The site on this Bacteroidales acyltransferase posed a mixed chemical problem: small residues and hydrophobic side chains lay beside arginines, a lysine and glutamates. An antibody Fv had to cover the nonpolar surface without burying a charge or a hydrogen-bonding group unpartnered. All structures and binding effects described here were computed, and none was measured.

Target: MEASILQVWGGVNIIDYKNTFIGESVSFDTNYPFDIIIHKGVRLTAGCRIVTHFMEPNTGTYSRGKVIIKENAYLGMNTLVVKPVTIGKNSIVGAGSIVTKNIPDNEVWAGNPARFIRKRE

Starting Fv: VH: EVQLQQSGPELVKPGASVKISCKASGYDKKSLILNWVKQSPEKSLEWIGEMNPIRGETTYNQNFKAKATLTVDQSSSTAYMQLKSLTSEDSAVYYCARLKYFDDPDGYIAMDVWGTGTTVTVSS VL: DIQMTQSPASLSASVGATVTITCRTSENIIGHLAWYQQRQGKSPQLLVYAASNLADGVPSRFSGSGSGTQYSLKINSLQSEDVARYYCQHPGKLPYTFGGGTQLEIK

Folding the sequences together gives this model.
């Protein structure tokens, strides 16, 4: 297995950098960069935003969690990941989606909030 | 080719209930997400809710949560919307519509197939 | 809820004219906008998805454009069968919302 790990934005792990696509204006939450893991073949298209820490509005306390984007997952333009989730292998997230739940392998999800649309072929 | 055939017109009295059917034909069972839309006599369109029969998931517009119930009979490939406690404000044409996910450009959705429409008239 | 402001509410134009219908949104919808045509006594039909993509079978005299909060449907070389009511819609954010509609007539 040829894997290259590129740490950007203070430590975001991009596994197999040569086989990933990071589009224009993609942003990663750098407060806990080791909590973001991007597997090979992932495509983050323009404007995607990944958040891994969350402040409770009334208490000011933080929680954190991992965002794991598995092999060959595709995130459509301006997708916002706002919860600790795993986005499954070969999954597709439609443009403008707000991801709040885990997305299983081989599924297409879309919308605000994102929900299951269909299985991949 | 997907077609959505709806039940015929309903003339009902205030306080009654009505159940509208939407029968799908020619569809791929992997991707039949159905929406229901109200068209008022003034021609405004209002989304009622969405049913995904594969996962048994329903989502309602809050304005219709007390009014509408969405169900499906998978053996007959027929979706239903029941409207209860009818008033004159419920007189409208009701449509079912398929939600399609488009791959080119990838990631966009729209209601690409609409049912034949069901006119409900509530008269005192 | 996303507010969809469609204008004009009605318009009249001659066969062969070019007409434009606009849809303004209360927030950026990133081009996630559909246009529907509803002829008298018929169900709505999809004309445009993703702001600018024609649905199958839609004549090329129709075109959609726009971004952010401003969108347009343009009909070139208006024909008599284009008499209909037109709606914009944002189908991304729940609850789904529609514009108020535009009635197009031939004068």
């Amino acid at each position: 297995m040829e894997a290259s790990i590129l740490q950007v934005w203070g430590g975001v792990n991009i596994i197999d950098y040569k086989n990933t696509f990071i589009g224009e204006s993609v942003s990663f939450d750098t407060n806990y960069p080791f909590d973001i893991i991007i597997h090979k073949g992932v495509r983050l298209t323009a404007g995607c935003r990944i958040v891994t820490h969350f402040m409770e509005p009334n208490t000011g306390t933080y929680s954190r969690g991992k965002v794991i984007i598995k092999e060959n997952a595709y995130l459509g333009m301006n997708t916002l990941v706002v919860k600790p989730v795993t986005i499954g292998k070969n999954s597709i997230v439609g443009a403008g989606s707000i991801v709040t739940k885990n997305i299983p392998d081989n599924e297409v999800w879309a919308g605000n909030p994102a929900r299951f649309i269909r299985k991949r072929e | 080719e997907v077609q959505l055939q709806q039940s015929g017109p309903e003339l009902v009295k205030p306080g009654a209930s009505v159940k509208i059917s939407c029968k799908a034909s020619g569809y791929d069972k992997k991707s039949l997400i159905l929406n229901w839309v109200k068209q008022s006599p003034e021609k405004s369109l209002e989304w009622i809710g969405e049913m995904n029969p594969i996962r048994g998931e329903t989502t309602y517009n809050q304005n219709f949560k007390a009014k509408a119930t969405l169900t499906v009979d998978q053996s007959s490939s027929t979706a239903y919307m029941q409207l209860k406690s009818l008033t004159s404000e419920d007189s409208a044409v009701y449509y079912c519509a398929r939600l399609k996910y488009f791959d080119d450009p990838d990631g966009y959705i729209a209601m690409d197939v609409w049912g034949t429409g069901t006119t409900v008239t509530v008269s005192s | 809820d996303i507010q969809m402001t469609q204008s004009p509410a009605s318009l009249s134009a001659s066969v062969g004219a070019t007409v434009t219908i606009t849809c303004r949104t209360s927030e950026n919808i990133i081009g996630h906008l559909a246009w529907y045509q509803q002829r008298q006594g018929k169900s709505p039909q999809l004309l445009v998805y993703a702001a600018s993509n024609l649905a199958d079978g839609v004549p090329s005299r129709f075109s959609g454009s726009g971004s952010g909060t401003q969108y347009s449907l343009k009909i070139n070389s208006l024909q008599s069968e284009d008499v209909a009511r037109y709606y914009c819609q944002h189908p991304g954010k729940l609850p789904y919302t529609f514009g108020g509609g535009t009635q197009l007539e031939i004068k």

Numbering is sequential along each chain. Binder residues are marked heavy or light, and unmarked residues are the target's. Each variant was compared with the parent sequence, meaning the best design up to that point.

Heavy Y101F changed a CDR-H3 tyrosine that lay against G94, V108 and A110. In summary, the prediction was an improvement, and the swap was kept. The phenylalanine held those contacts and added I92, while heavy N52 gained a hydrogen bond to the I117 backbone and heavy I54 reached R118. This nonpolar patch probably suited a ring with no hydroxyl to desolvate.

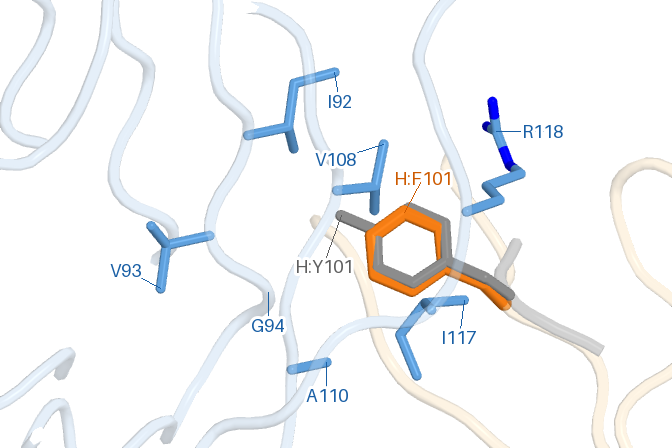
Heavy Y101F near I92, G94, V108 and A110, with the old side chain gray, the new one orange and target residues blue. Throughout, dashed lines are the polar contacts of just the one model drawn; only those that persist from model to model count as bonds in the text.

Heavy Y108F altered another CDR-H3 tyrosine, which rested on A95. The computed verdict was inconsequential, so the parent stayed. The new ring also touched M77, and heavy G107 made a backbone hydrogen bond with A95, while the bond to Y74 passed from heavy D106 to the heavy P105 backbone. The hydroxyl appeared dispensable.

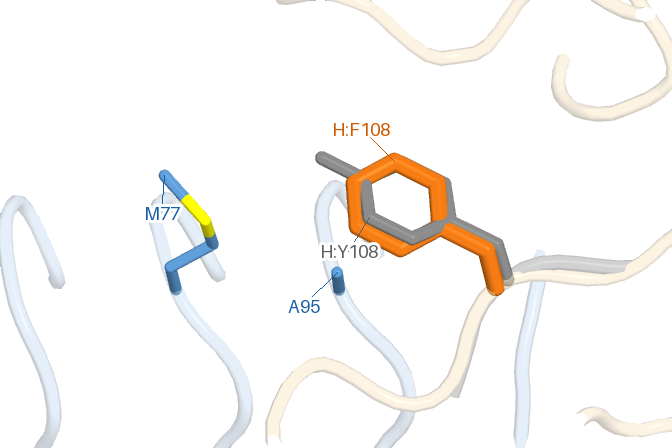
Heavy Y108F beside M77 and A95.

The next variant combined heavy K30R, heavy E57S and light K93R. Heavy K30 had grazed R118 and E121, heavy E57 had grazed F116, and light K93 had lain against N112. It seemed from the model to bind far less strongly than the parent. No reliable pose emerged, and the modest original contacts did not explain so large a loss.

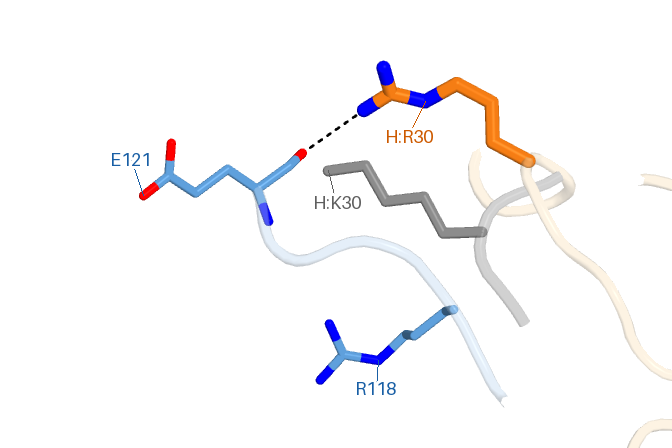
Heavy K30R near R118 and E121.

Heavy R55G, E57R and L99I came together. In CDR-H2, heavy R55 had paired with E107 and leaned on F116, close to the like charge of K119. Heavy E57 had only brushed F116, and heavy L99 had brushed R115 and I117. This was predicted to be a much looser binder, with no dependable placement. Losing the salt bridge was a plausible cause, though it was not isolated.

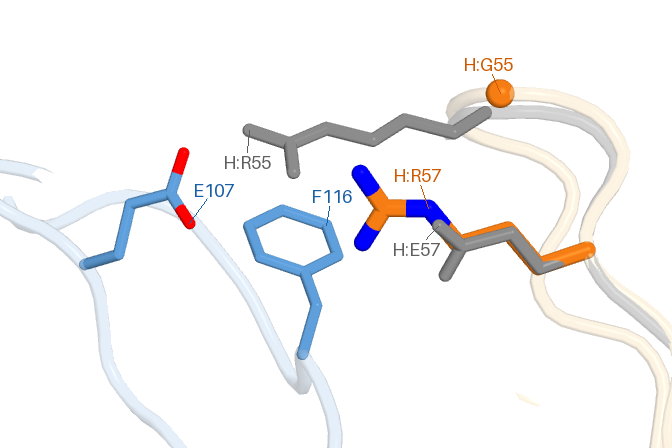
Heavy R55G and E57R near E107 and F116, overlaid on the earlier design's pose.

Heavy E50L, I54G and L99R were joined by light G92T. Heavy E50 had formed a salt bridge with R115, heavy I54 had covered F116 and R118, heavy L99 had skimmed R115 and I117, and light G92 had bonded backbone to backbone with N112. Given these swaps, the variant was expected to fall far short of the parent. Its pose was uncertain. Removing an acid and adding a base near R115 may have made that neighborhood repulsive.

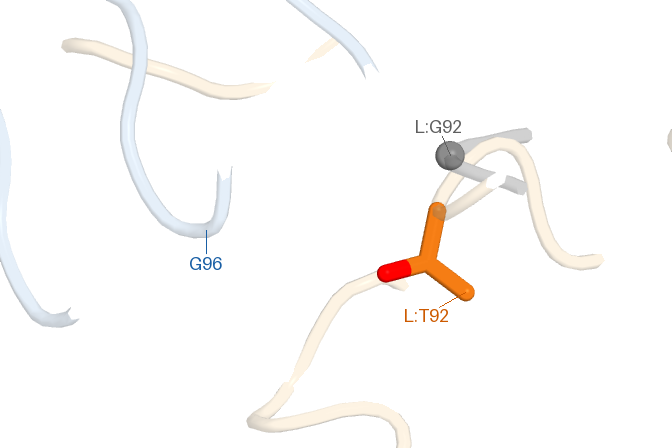
Light G92T near G96, overlaid on the earlier design's pose.

Heavy S31G trimmed a CDR-H1 serine that had no steady target contact in the parent. The prediction amounted to a neutral change, and it was not kept. Glycine made no stable contact either, suggesting that little depended on this side chain.

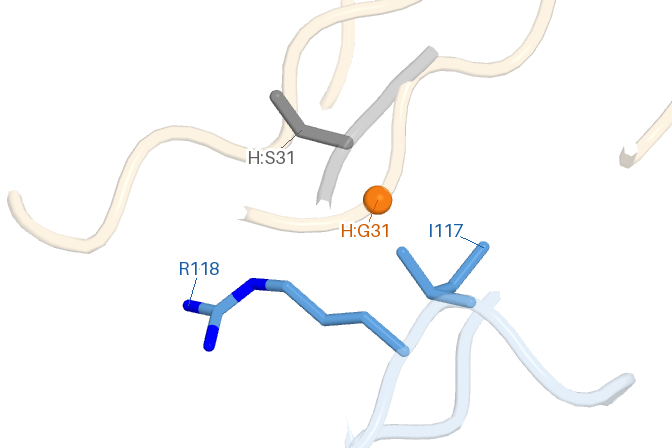
Heavy S31G near I117 and R118.

Heavy F101L and D106R were paired with light I30R and Y96F. Heavy F101 had covered the patch around V108, and heavy D106 had hydrogen-bonded to Y74 and the A95 backbone. Light I30 had touched N78 and G96, and light Y96 had bonded to R115. The computed verdict was strongly detrimental. The leucine hardly reached the patch, the arginines kept only packing against Y74 and N78, and light F96 merely brushed R115. Lost packing and lost hydrogen bonds could both have contributed.

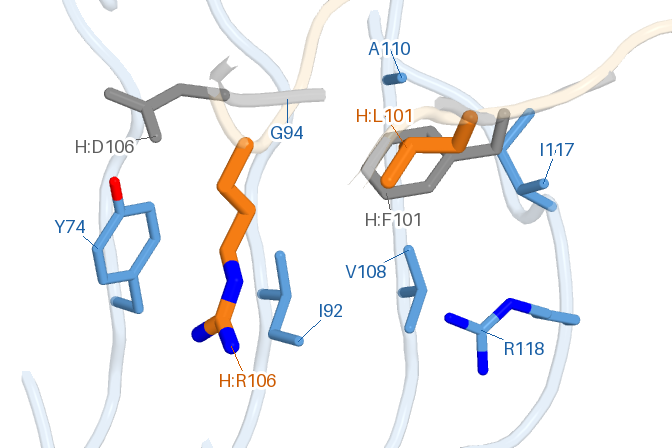
Heavy D106R and F101L with Y74, I92, G94, V108 and A110.

Heavy R55K accompanied light I30F, H32N and Y96S. The old residues had engaged, in that order, E107 and F116, N78 and G96, A95 faintly, and R115. The variant appeared in the model to bind less strongly than the parent. Lysine preserved the E107 salt bridge and F116 contact, light F30 kept N78, and light N32 grazed A95 and G96, but light S96 lost R115. Heavy N52 also lost its bonds to the F116 and I117 backbone, which may have outweighed gains such as a bond from light G92 to R115.

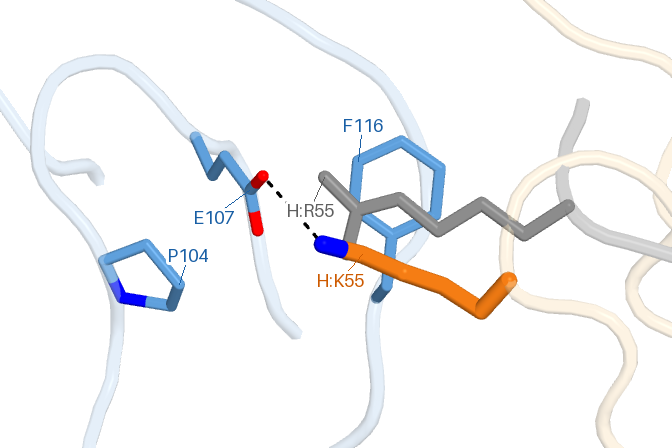
Heavy R55K beside E107 and F116.

Heavy K30Y, N52G, I54T and Y108F were tried as a set. Heavy K30 had been marginal near R118 and E121, heavy N52 had bonded to the backbone of F116 and I117, heavy I54 had lain on F116 and R118, and heavy Y108 on A95. The result was a far looser binder in prediction, without a trustworthy pose. Glycine could not supply the asparagine's side-chain bonds, making it one suspect, whereas heavy Y108F alone had been harmless.

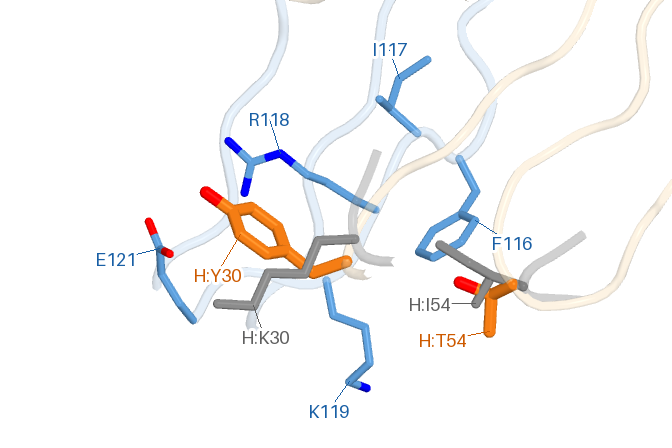
Heavy K30Y and I54T near F116, R118 and E121, overlaid on the earlier design's pose.

Heavy I54L and E57L and light K93S replaced residues that had rested on F116 and R118, grazed F116, and touched N112, respectively. With these, the variant was expected to fall well below the parent. No convincing complex formed in the model, and the contacts offered no clear reason. Every variant that changed heavy E57 or light K93 fared badly, but neither was changed alone.

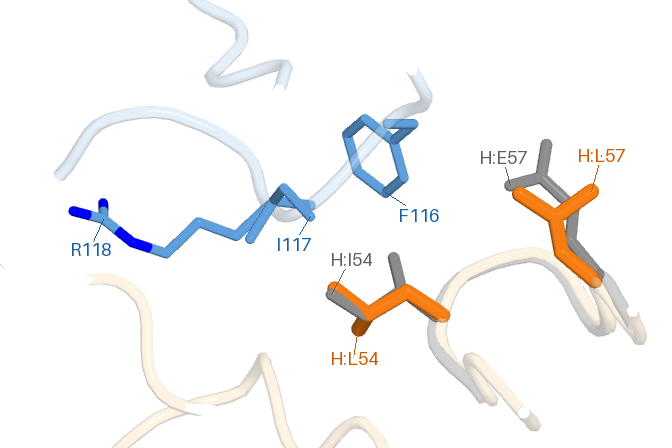
Heavy I54L and E57L near F116, I117 and R118.

Heavy K30T and I109L came with light Y96F. Heavy K30 had skimmed R118 and E121, heavy I109 had skimmed R115, and light Y96 had hydrogen-bonded to R115. Overall, this was a predicted improvement, and it became the parent. Heavy L109 settled against A110 and heavy G107 bonded to the A95 backbone, while heavy T30 and light F96 only brushed R118 and R115. Heavy N52 lost its I117 bond, and heavy I54 left R118. Better seating of CDR-H3 may explain the gain, though no swap was isolated. The light Y96 hydroxyl was evidently not essential.

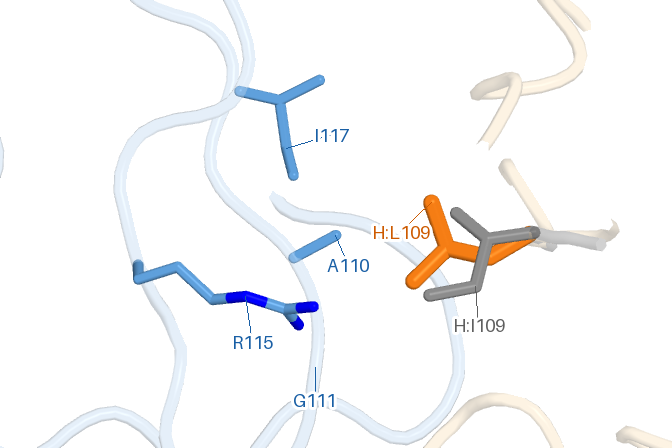
Heavy I109L near A110, G111, R115 and I117.

Heavy S31G, I33L, I54D and Y108F changed residues that had grazed R118 and packed against I117, F116 and A95, respectively. The computed verdict was beneficial, and all four were carried forward. Heavy G31 made no steady contact, heavy L33 kept I117, heavy D54 lightly touched F116 through R118, and heavy F108 added M77. Heavy N52 regained its I117 bond. Since heavy S31G and Y108F had each been neutral earlier, the gain may have come from the other two swaps or from the combination.

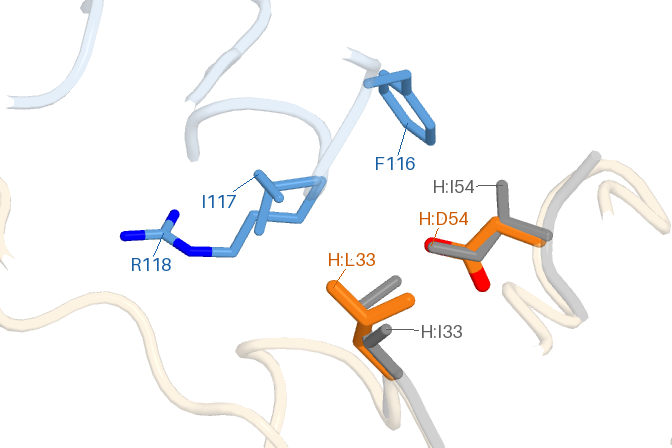
Heavy I54D and I33L near F116, I117 and R118.

Heavy D106R and L109Y and light G92F replaced the partners of Y74, A110 and the N112 backbone, respectively. The variant seemed, by prediction, to bind much more weakly than the parent. It could not be placed with confidence. All three swaps added bulk at close contacts, so crowding was a reasonable guess.

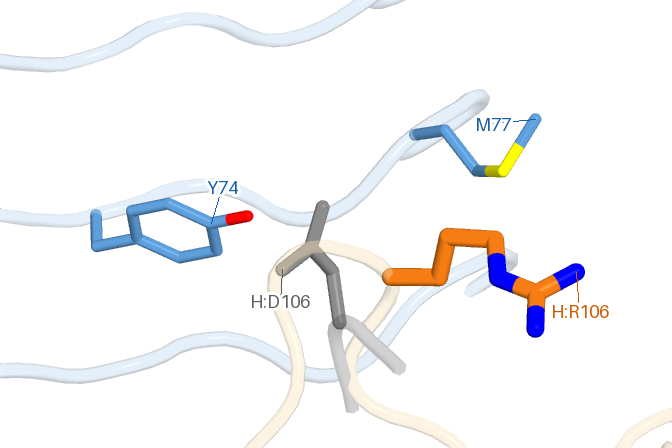
Heavy D106R beside Y74 and M77.

Heavy E50Y and G107R were combined with light G92S. Heavy E50 had paired with R115, and the glycines had made backbone bonds with A95 and N112. What resulted was a far looser predicted binder with no settled pose. As with heavy E50L, R115 was deprived of its acid partner, although replacing either glycine could also have hurt.

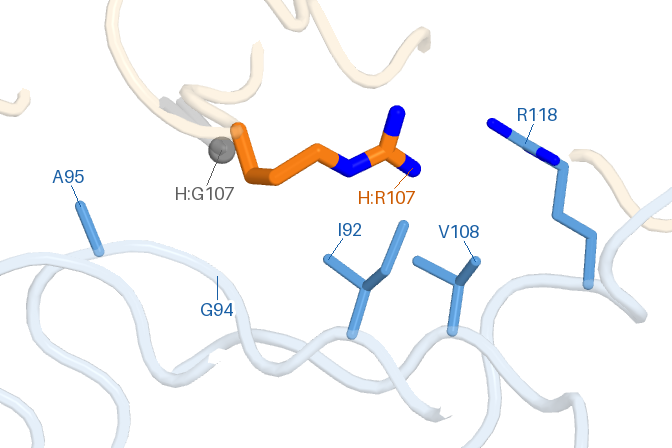
Heavy G107R near G94, A95 and V108, overlaid on the earlier design's pose.

Heavy D54G removed a side chain that only skimmed F116, I117 and R118. The variant was expected to equal the parent, which was retained. Glycine had no lasting contact and heavy N52 lost its I117 bond, so neither the aspartate nor that bond appeared decisive.

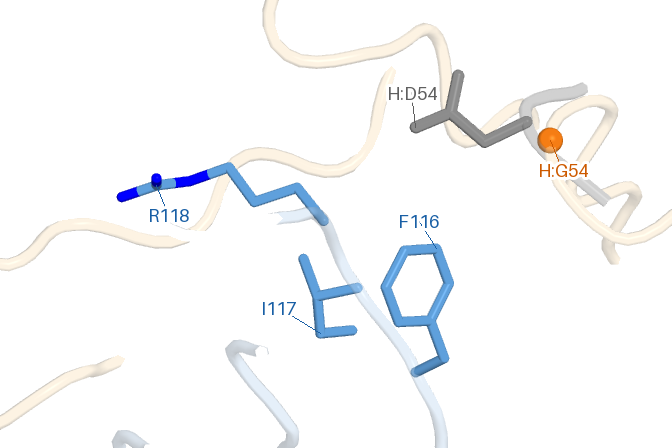
Heavy D54G near F116, I117 and R118.

Heavy D106Q and G107D were made with light I30F and F96V. The old residues had bonded to Y74, bonded to the A95 backbone, touched N78 and brushed R115, respectively. In sum, the prediction was a large setback. Heavy D107 took over the Y74 bond, packed against Y74 and G94, and kept the A95 bond, while light F30 still met N78. However, heavy Q106 only grazed M77 and A95, heavy F108 left M77, and light V96 lost contact. A rearranged CDR-H3 tip or the missing light-chain ring may have been responsible.

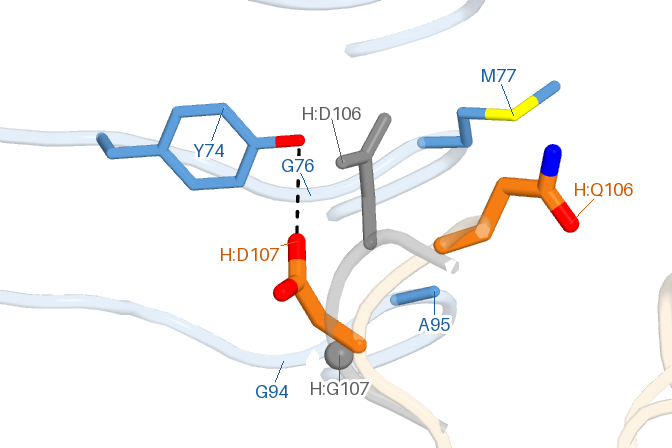
Heavy G107D and D106Q with Y74, M77, G94 and A95.

The best design carried heavy K30T, S31G, I33L, I54D, Y101F, Y108F and I109L, plus light Y96F. It was predicted to bind far better than the start, with a confidently modelled interface.

Final Fv: VH: EVQLQQSGPELVKPGASVKISCKASGYDKTGLLLNWVKQSPEKSLEWIGEMNPDRGETTYNQNFKAKATLTVDQSSSTAYMQLKSLTSEDSAVYYCARLKFFDDPDGFLAMDVWGTGTTVTVSS VL: DIQMTQSPASLSASVGATVTITCRTSENIIGHLAWYQQRQGKSPQLLVYAASNLADGVPSRFSGSGSGTQYSLKINSLQSEDVARYYCQHPGKLPFTFGGGTQLEIK

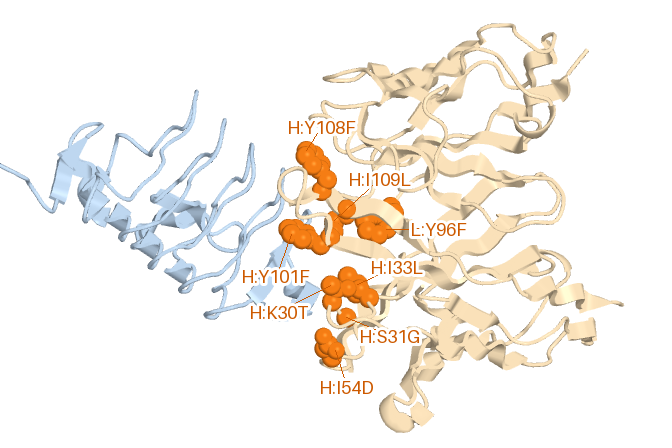
The final complex, with the target pale blue, the binder pale orange and side chains that differ from the start as orange spheres.

The predictions favored a nonpolar CDR-H3 core: phenylalanine at heavy 101 over I92, G94, V108 and A110, the only gain traced to a single swap, supported by leucine at heavy 109 and an aromatic ring at heavy 108. Around it, the best design set heavy E50 against R115, heavy D103 against R118, heavy R55 against E107, heavy D106 against Y74 and heavy L33 against I117. Heavy N52 bound the backbone of F116 and I117, while heavy G107 and light G92 and L94 paired through their own backbones with A95 and N112. Heavy 31 and 54 tolerated glycine, and light 96 needed no hydroxyl. The models disfavored variants that removed the salt bridges, replaced heavy N52, D106 or E57 or light I30 or K93, enlarged the backbone-pairing glycines, or dropped the ring at heavy 101 or light 96. Those warnings all came from combined swaps, so each remained tentative for any single position.